Edits to a minibinder against the AP complex subunit sigma from Tracheophyta

Target sequence: MIQFVVLINRQGKVRLTKWYSPYAQKERTKIVRELSGLVLSRGPKLCNFVDWRGLKIVYRRYASLYFCMCIDQDDNELEVLEIVHHFVEILDRYFGSVCELDLIFNFHKAYYILDEILIAGELQESSKKTVARLIAAQDSLVEAAKEQESSISNIIAQATK

Starting binder sequence: GLEDLKEALRQYRNGEISPSQLIQILIQIIKTDKDESIIRHLKRLILAKDRGLVDMEHFANILENHIEQKEEQEANQ

The predicted pose of the binder on its target:
């Protein structure tokens, strides 16, 4: 069972956390700090699994983000790596070449997508249901992009006065 | 292009230009650059700063990460 999911950037800034096991807030803060130091210090040639506190961290770097999932020692890390790949792939399809700014502007959508993939730390059957929800969510993303473009045009116009 | 972004970021990190000067340079790049992915990213980054979603430290880091990503893409072509 997945204990938690953490997304961090290359500088250790948290972009998403999801906790499937009961951790107190102080422990959550400590875990994020320790995880950041552990994952960010590893070279690109090291494997994407690392032992941590008697648990395993499975991670993947993509789009300047580190996608990390924590599992028990008895869990199959290869199956969890497939879950990490799946989450990355869905984000990439939904946002159209996902980047850190997508998580900043649309963090609710990123949490929504994760919740469609995992319930209580368990992989959900996601094929038809996830595709249908992604199509509906893309319409909302298009409308948000139109509103953002209007706001950006105003900012640029004011700056060039 | 990427060369203008790298130079602007270098100047900002070395203290040669202010945050406002960096943003003005990025706006000029938005107006003149031909790469739509760069233009889109810069516009969204400026919007994030304007909405208070990022401070200038995070602004510079996000810009740096994008430059690195684009350089990796160009090296693989």
């Amino acid at each position: 069972m997945i204990q938690f999911v953490v997304l961090i950037n290359r500088q250790g800034k948290v972009r998403l956390t999801k906790w499937y096991s009961p951790y107190a807030q102080k422990e959550r803060t400590k875990i994020v700090r320790e995880l950041s130091g552990l994952v960010l210090s590893r070279g690109p040639k090291l494997c994407n699994f690392v032992d941590w506190r008697g648990l395993k961290i499975v991670y993947r770097r993509y789009a300047s983000l580190y996608f990390c999932m924590c599992i028990d020692q008895d869990d199959n890390e290869l199956e969890v790596l497939e879950i990490v790949h799946h989450f990355v792939e869905i984000l990439d399809r939904y946002f159209g070449s996902v980047c850190e700014l997508d998580l900043i502007f649309n963090f609710h959508k990123a949490y929504y997508i994760l919740d469609e993939i995992l319930i209580a730390g368990e992989l959900q059957e996601s094929s038809k249901k996830t595709v249908a929800r992604l199509i509906a969510a893309q319409d909302s993303l298009v409308e948000a992009a139109k509103e953002q473009e209007s706001s950006i045009s105003n900012i640029i116009a004011q700056a060039t006065k | 292009g990427l060369e203008d972004l790298k130079e602007a970021l270098r100047q900002y990190r070395n203290g040669e230009i202010s945050p406002s000067q960096l943003i003005q340079i990025l706006i000029q790049i938005i107006k003149t650059d031909k790469d739509e992915s760069i233009i889109r990213h810069l516009k969204r980054l400026i919007l994030a700063k304007d909405r208070g979603l990022v401070d200038m430290e995070h602004f510079a880091n996000i810009l740096e990460n994008h430059i690195e990503q684009k350089e990796e893409q160009e090296a693989n072509q």

All structures and outcomes described here are computational predictions, and none has been checked by experiment.

(1) The first candidate carried Leu47→Thr in helix 3 of the binder. In the starting design, which served as the initial baseline, Leu47 lay against the target's Phe105, Gln148 and Ile152. The edit was expected to reduce affinity greatly and was not retained. The candidate could not be placed on the target with confidence. Threonine is shorter and more polar than leucine, and it probably could not fill the largely hydrophobic space between these target residues.

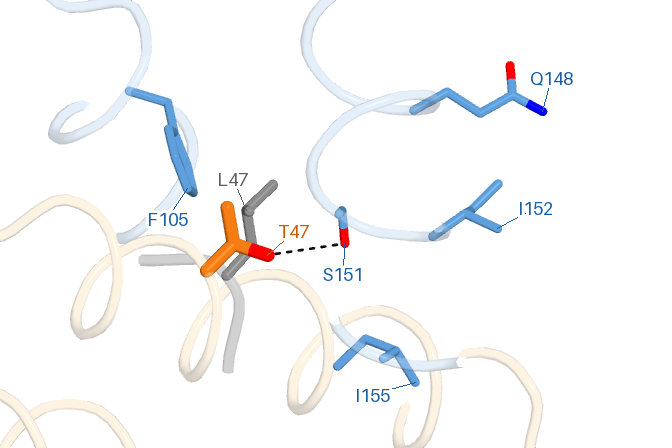
Leu47→Thr beside the target's Phe105, Gln148 and Ile152, with the old side chain in gray, the new one in orange and target residues in blue. In every panel, a dashed line is a polar contact in that particular model; only those that persist from model to model count as bonds in the text.

(2) Ile30→Leu altered a residue in binder helix 2 that rested on the target's Ile156. A large reduction in affinity was expected, and the baseline stood. No reliable bound arrangement emerged. The two side chains are isomers that branch at different points, so the likely cause was shape, affecting either the fit to the target or the packing of the binder's own helices.

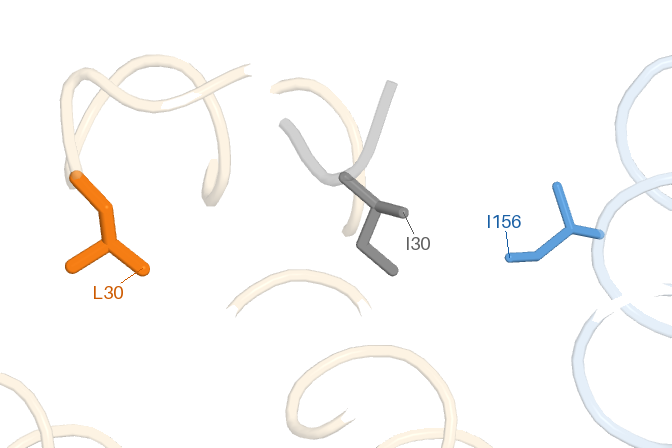
Ile30→Leu near the target's Ile156, with the candidate overlaid on the baseline's pose.

(3) The next edit was Gln69→Glu in binder helix 4, where the glutamine only grazed the target's Ala63 and Ser64. This change was expected to enhance affinity substantially, and the candidate became the baseline. Glu69 made firmer contact with the target's Ala63, although that alone hardly accounted for so large an effect. Glutamate has nearly the shape of glutamine but adds a negative charge, which may have suited a surface close to the target's Arg10.

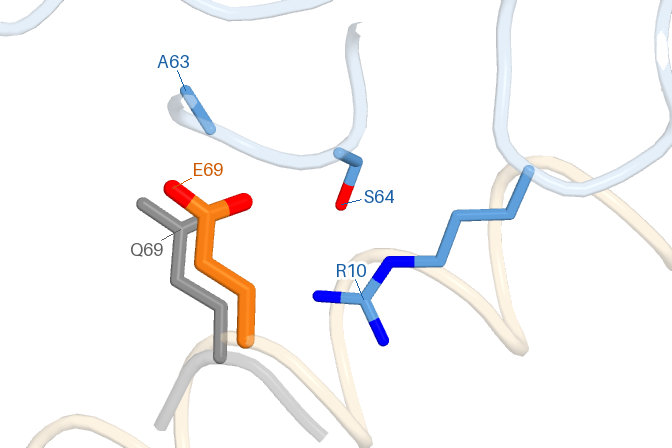
Gln69→Glu with the target's Arg10, Ala63 and Ser64.

(4) Val54, in the binder loop between helices 3 and 4, touched the target's Ile104 and was edited as Val54→Ile. Affinity was expected to fall, so valine was kept. Ile54 met the same target residue and gained no new partner. The contacts did not explain the loss, though the extra carbon may have crowded a site that valine already filled.

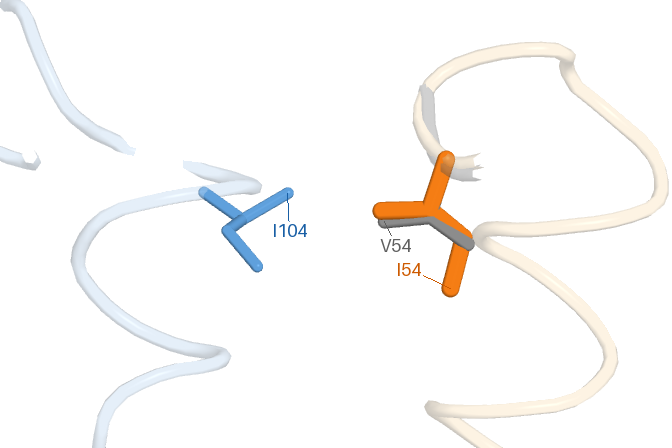
Val54→Ile next to the target's Ile104.

(5) In binder helix 3, His41→Phe replaced an imidazole ring that lay on the target's Leu101. The substitution was expected to reduce affinity and was dropped. Phe41 still lay on that leucine, leaving no obvious reason for the result. A more hydrophobic ring might seem the natural partner for leucine, but the smaller size or polar nitrogens of histidine may have better suited the surroundings.

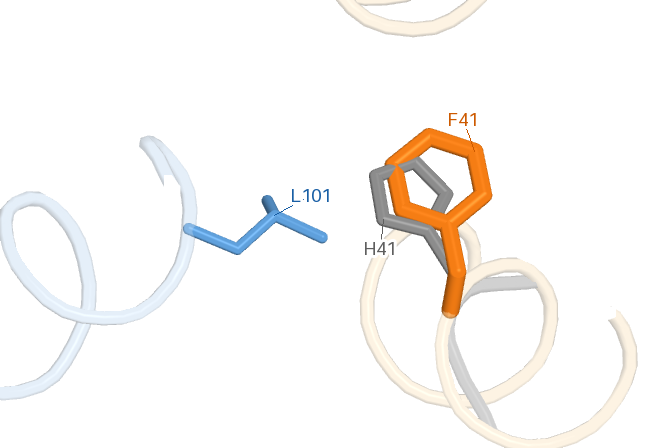
His41→Phe next to the target's Leu101.

(6) Glu69→Ile changed the binder's recently introduced glutamate, which was in contact with the target's Ala63. The expected result was a steep drop in affinity, and Glu69 stayed. Ile69 also reached the target's Ala63, so touching that residue was evidently not enough. Since both glutamine and isoleucine fared much worse than glutamate, the carboxylate was probably the useful feature.

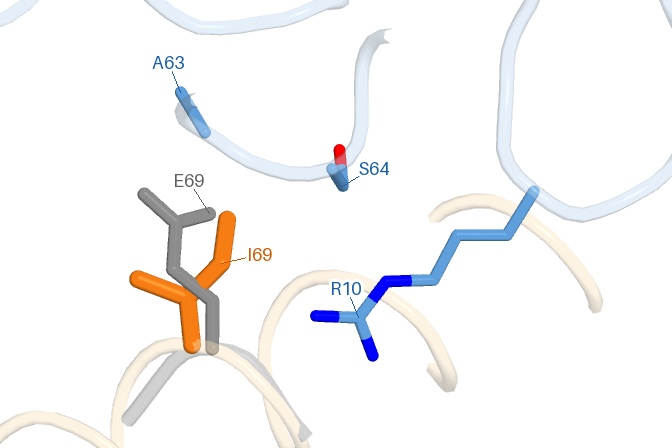
Glu69→Ile with the target's Arg10, Ala63 and Ser64.

(7) At the neighbouring position in binder helix 4, Glu68→Ile replaced a residue that formed a salt bridge with the target's Arg10. The edit was expected to enhance affinity and joined Glu69 in a new baseline. Ile68 lay against the same arginine, exchanging the ion pair for nonpolar contact. Arginine offers a hydrocarbon stem as well as a charged tip, and covering that stem may have been worth more than a salt bridge, whose benefit is often small when exposed to water.

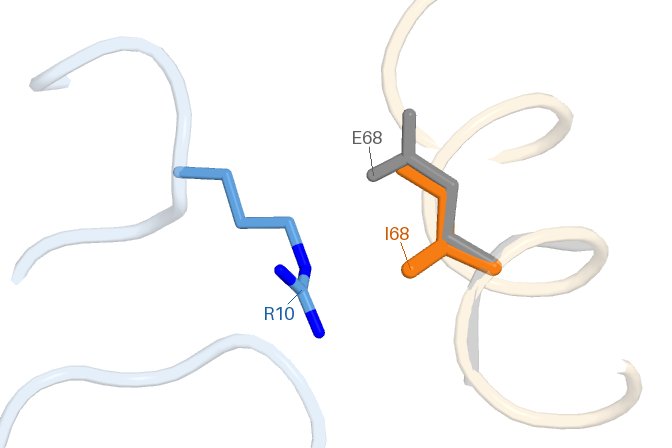
Glu68→Ile beside the target's Arg10.

(8) This candidate carried His58→Trp, also in binder helix 4, where the histidine leaned on the target's Lys13. Affinity was expected to decline sharply, and the baseline was unchanged. The predicted complex was too uncertain for contacts to be assigned. The target's Asn9, Gln11, Lys13 and Arg15 make this region polar and positively charged, and a bulky, mostly nonpolar indole was probably a poor match for it.

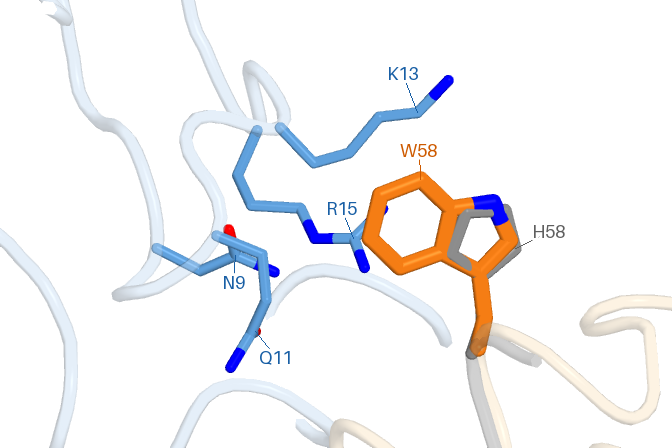
His58→Trp with the target's Asn9, Gln11, Lys13 and Arg15.

(9) Gln24→Ile was made in binder helix 2, at a residue that just brushed the target's Ala159. It was expected to reduce affinity and was not carried forward. Ile24 had no persistent contact with the target. The shorter, branched side chain may have fallen short of the alanine, leaving a hydrophobic group exposed with nothing to bury it.

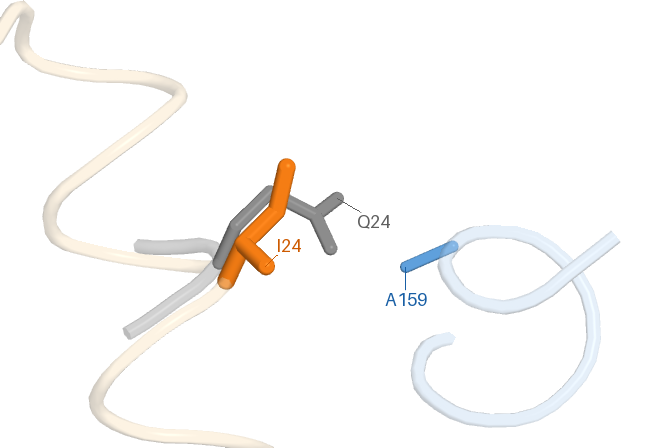
Gln24→Ile near the target's Ala159.

(10) The next candidate carried Glu69→Tyr. In the baseline at this stage, the binder's Glu69 touched the target's Ala63 and Ser64 and hydrogen-bonded to both the backbone and the side chain of that serine. A reduction in affinity was expected, so glutamate was again retained. Tyr69 kept only the contact with Ala63, and elsewhere the binder's Val54 lost touch with the target's Ile104. A neutral phenol apparently could not replace the charge and hydrogen-bonding geometry of a carboxylate, in keeping with the earlier results for glutamine and isoleucine.

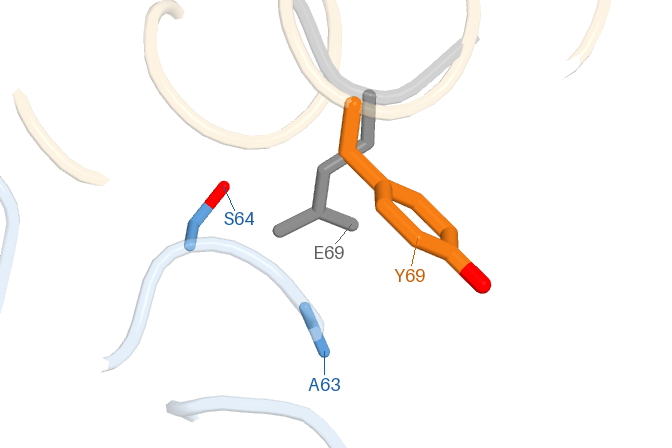
Glu69→Tyr with the target's Ala63 and Ser64.

(11) Leu45→Val shortened a side chain in binder helix 3 that sat against the target's Leu101. This candidate was expected to have greatly reduced affinity and was set aside. Its position on the target could not be established. Valine has less reach than leucine and is less favourable in a helix, so it may have left a gap beside the target's leucine, weakened the binder's helix, or both.

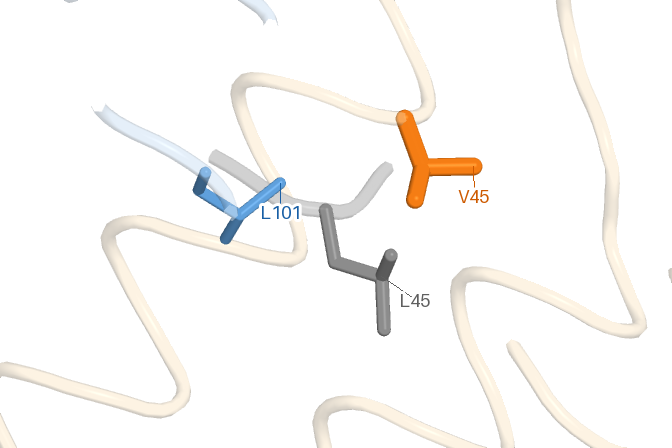
Leu45→Val near the target's Leu101, with the candidate overlaid on the baseline's pose.

(12) With His58→Leu, the binder's histidine beside the target's Lys13 was exchanged for an aliphatic residue. The edit was expected to reduce affinity severely, and histidine remained. As with tryptophan, no dependable complex was obtained. Leucine is much smaller than tryptophan, so bulk alone was an unlikely explanation. More probably, both placed a hydrophobic group among target side chains that needed water or a polar partner.

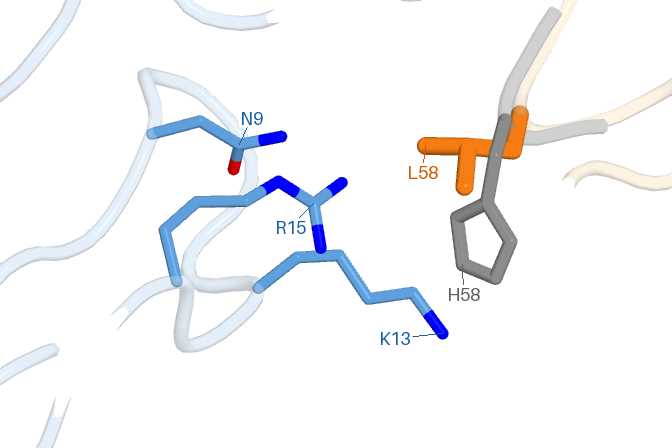
His58→Leu with the target's Asn9, Lys13 and Arg15.

(13) Leu47→Ser put a small hydroxyl-bearing residue in place of the binder leucine that met the target's Phe105, Gln148 and Ile152. Here too a large loss of affinity was expected, and the edit was discarded. The model gave no trustworthy placement of the binder. Like threonine, serine probably left the hydrophobic site underfilled while bringing a polar group into it.

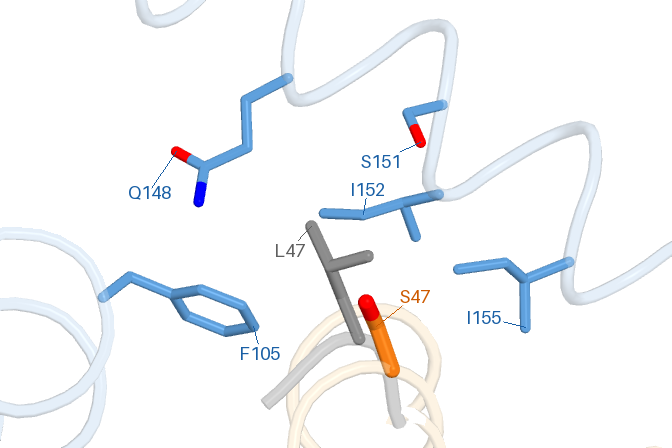
Leu47→Ser beside the target's Phe105, Gln148 and Ile152.

(14) Leu47→Ala cut the same binder side chain, with its contacts to the target's Phe105, Gln148 and Ile152, back to a methyl group. Affinity was expected to be much reduced, and Leu47 was kept. Ala47 only skimmed the target's Phe105, which the binder's Arg51 now touched. Elsewhere, the binder's Ile30 parted from the target's Ile156, its Lys31 lost a hydrogen bond to the target's Thr160, and its Lys43 lost a salt bridge to the target's Glu149. Alanine is nonpolar and favours helices, so lost volume was the simplest explanation for all the results at position 47. Leucine appeared to anchor the binder along this whole stretch of target helix.

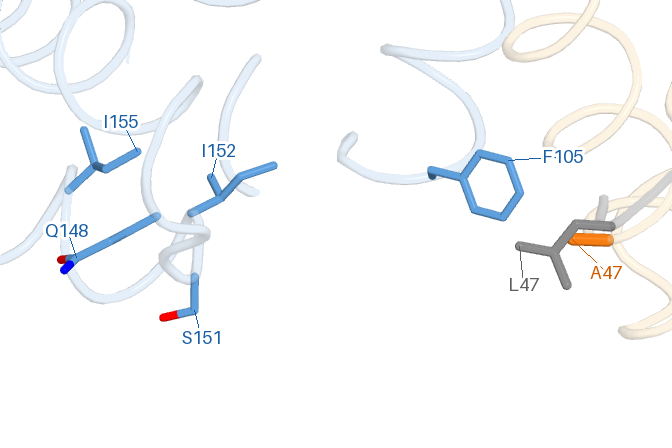
Leu47→Ala beside the target's Phe105, Gln148 and Ile152.

(15) His58→Asp placed an acidic residue where the binder's histidine rested on the target's Lys13. The change was expected to enhance affinity, and this candidate became the baseline. Asp58 preserved the contact with Lys13 and added a salt bridge to the target's Arg15. It also came close to the like charge of the target's Glu100, and the binder's Glu69 lost its close packing with the target's Ser64. The new ion pair apparently outweighed these costs, consistent with a basic site that tolerated histidine but disfavoured tryptophan and leucine.

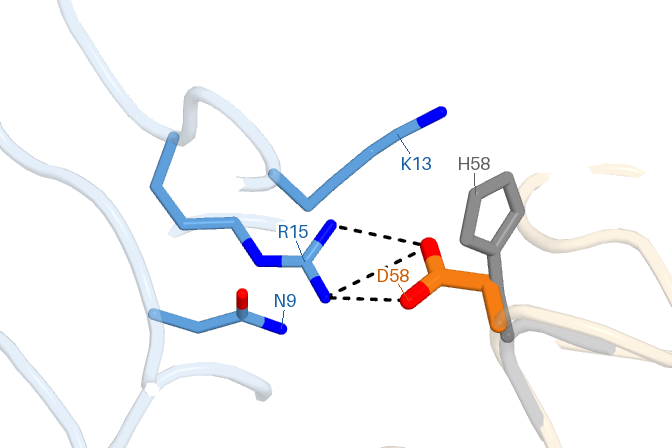
His58→Asp with the target's Asn9, Lys13 and Arg15.

(16) Leu53→Ile altered a binder loop residue that lay across the target's Ile104 and Phe105. Affinity was expected to remain about the same, and the baseline was left as it was. Ile53 touched the same target residues. Unlike the isomer swap at position 30, this one was tolerated, perhaps because a loop can adjust to different branching more readily than a helix.

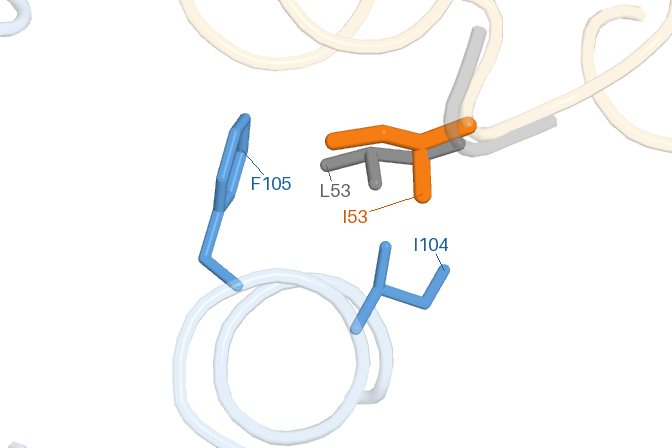
Leu53→Ile with the target's Ile104 and Phe105.

The best design overall was candidate 15, which combined Gln69→Glu, Glu68→Ile and His58→Asp, all in binder helix 4. Its interface was predicted with confidence, and it was expected to have much higher affinity than the starting design.

Final binder sequence: GLEDLKEALRQYRNGEISPSQLIQILIQIIKTDKDESIIRHLKRLILAKDRGLVDMEDFANILENHIIEKEEQEANQ

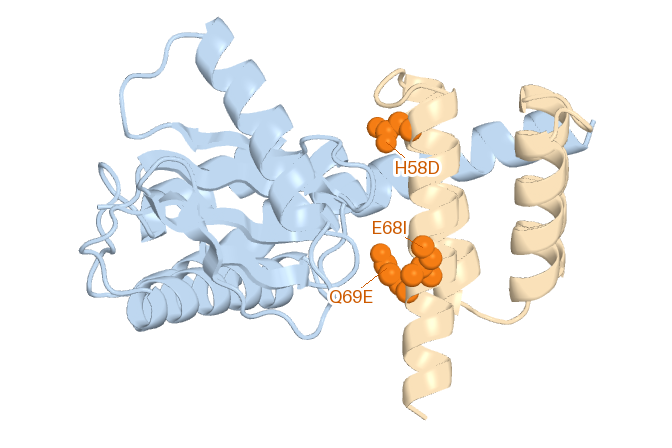
The whole final complex, with the target in pale blue, the binder in pale orange and the side chains that differ from the starting design as orange spheres.

The predictions favoured a binder with a closely fitted hydrophobic centre against the target's Leu101, Ile104, Phe105 and Ile152. Full-length leucines were preferred at binder positions 45 and 47, with histidine at 41, valine at 54 and either leucine or isoleucine at 53. Isoleucine was preferred at binder position 30, although it made no steady target contact in the final model. Around this centre, the binder's Lys43, Arg44 and Arg51 formed salt bridges with the target's Glu149, Asp102 and Glu147, respectively, but these positions were never edited.

Along binder helix 4, the predictions favoured side chains matched to the target's basic and polar surface. These were aspartate at 58 to pair with the target's Arg15, glutamate at 69 to hydrogen-bond with its Ser64, and isoleucine at 68 to lie against its Arg10. That arginine still had an acidic partner in the binder's unedited Glu72, which also paired with the target's Arg61. The changes that the predictions disfavoured were shrinking the binder's central leucines, enlarging its residues at 41 or 54, and placing hydrophobic side chains at its positions 24, 58 or 69.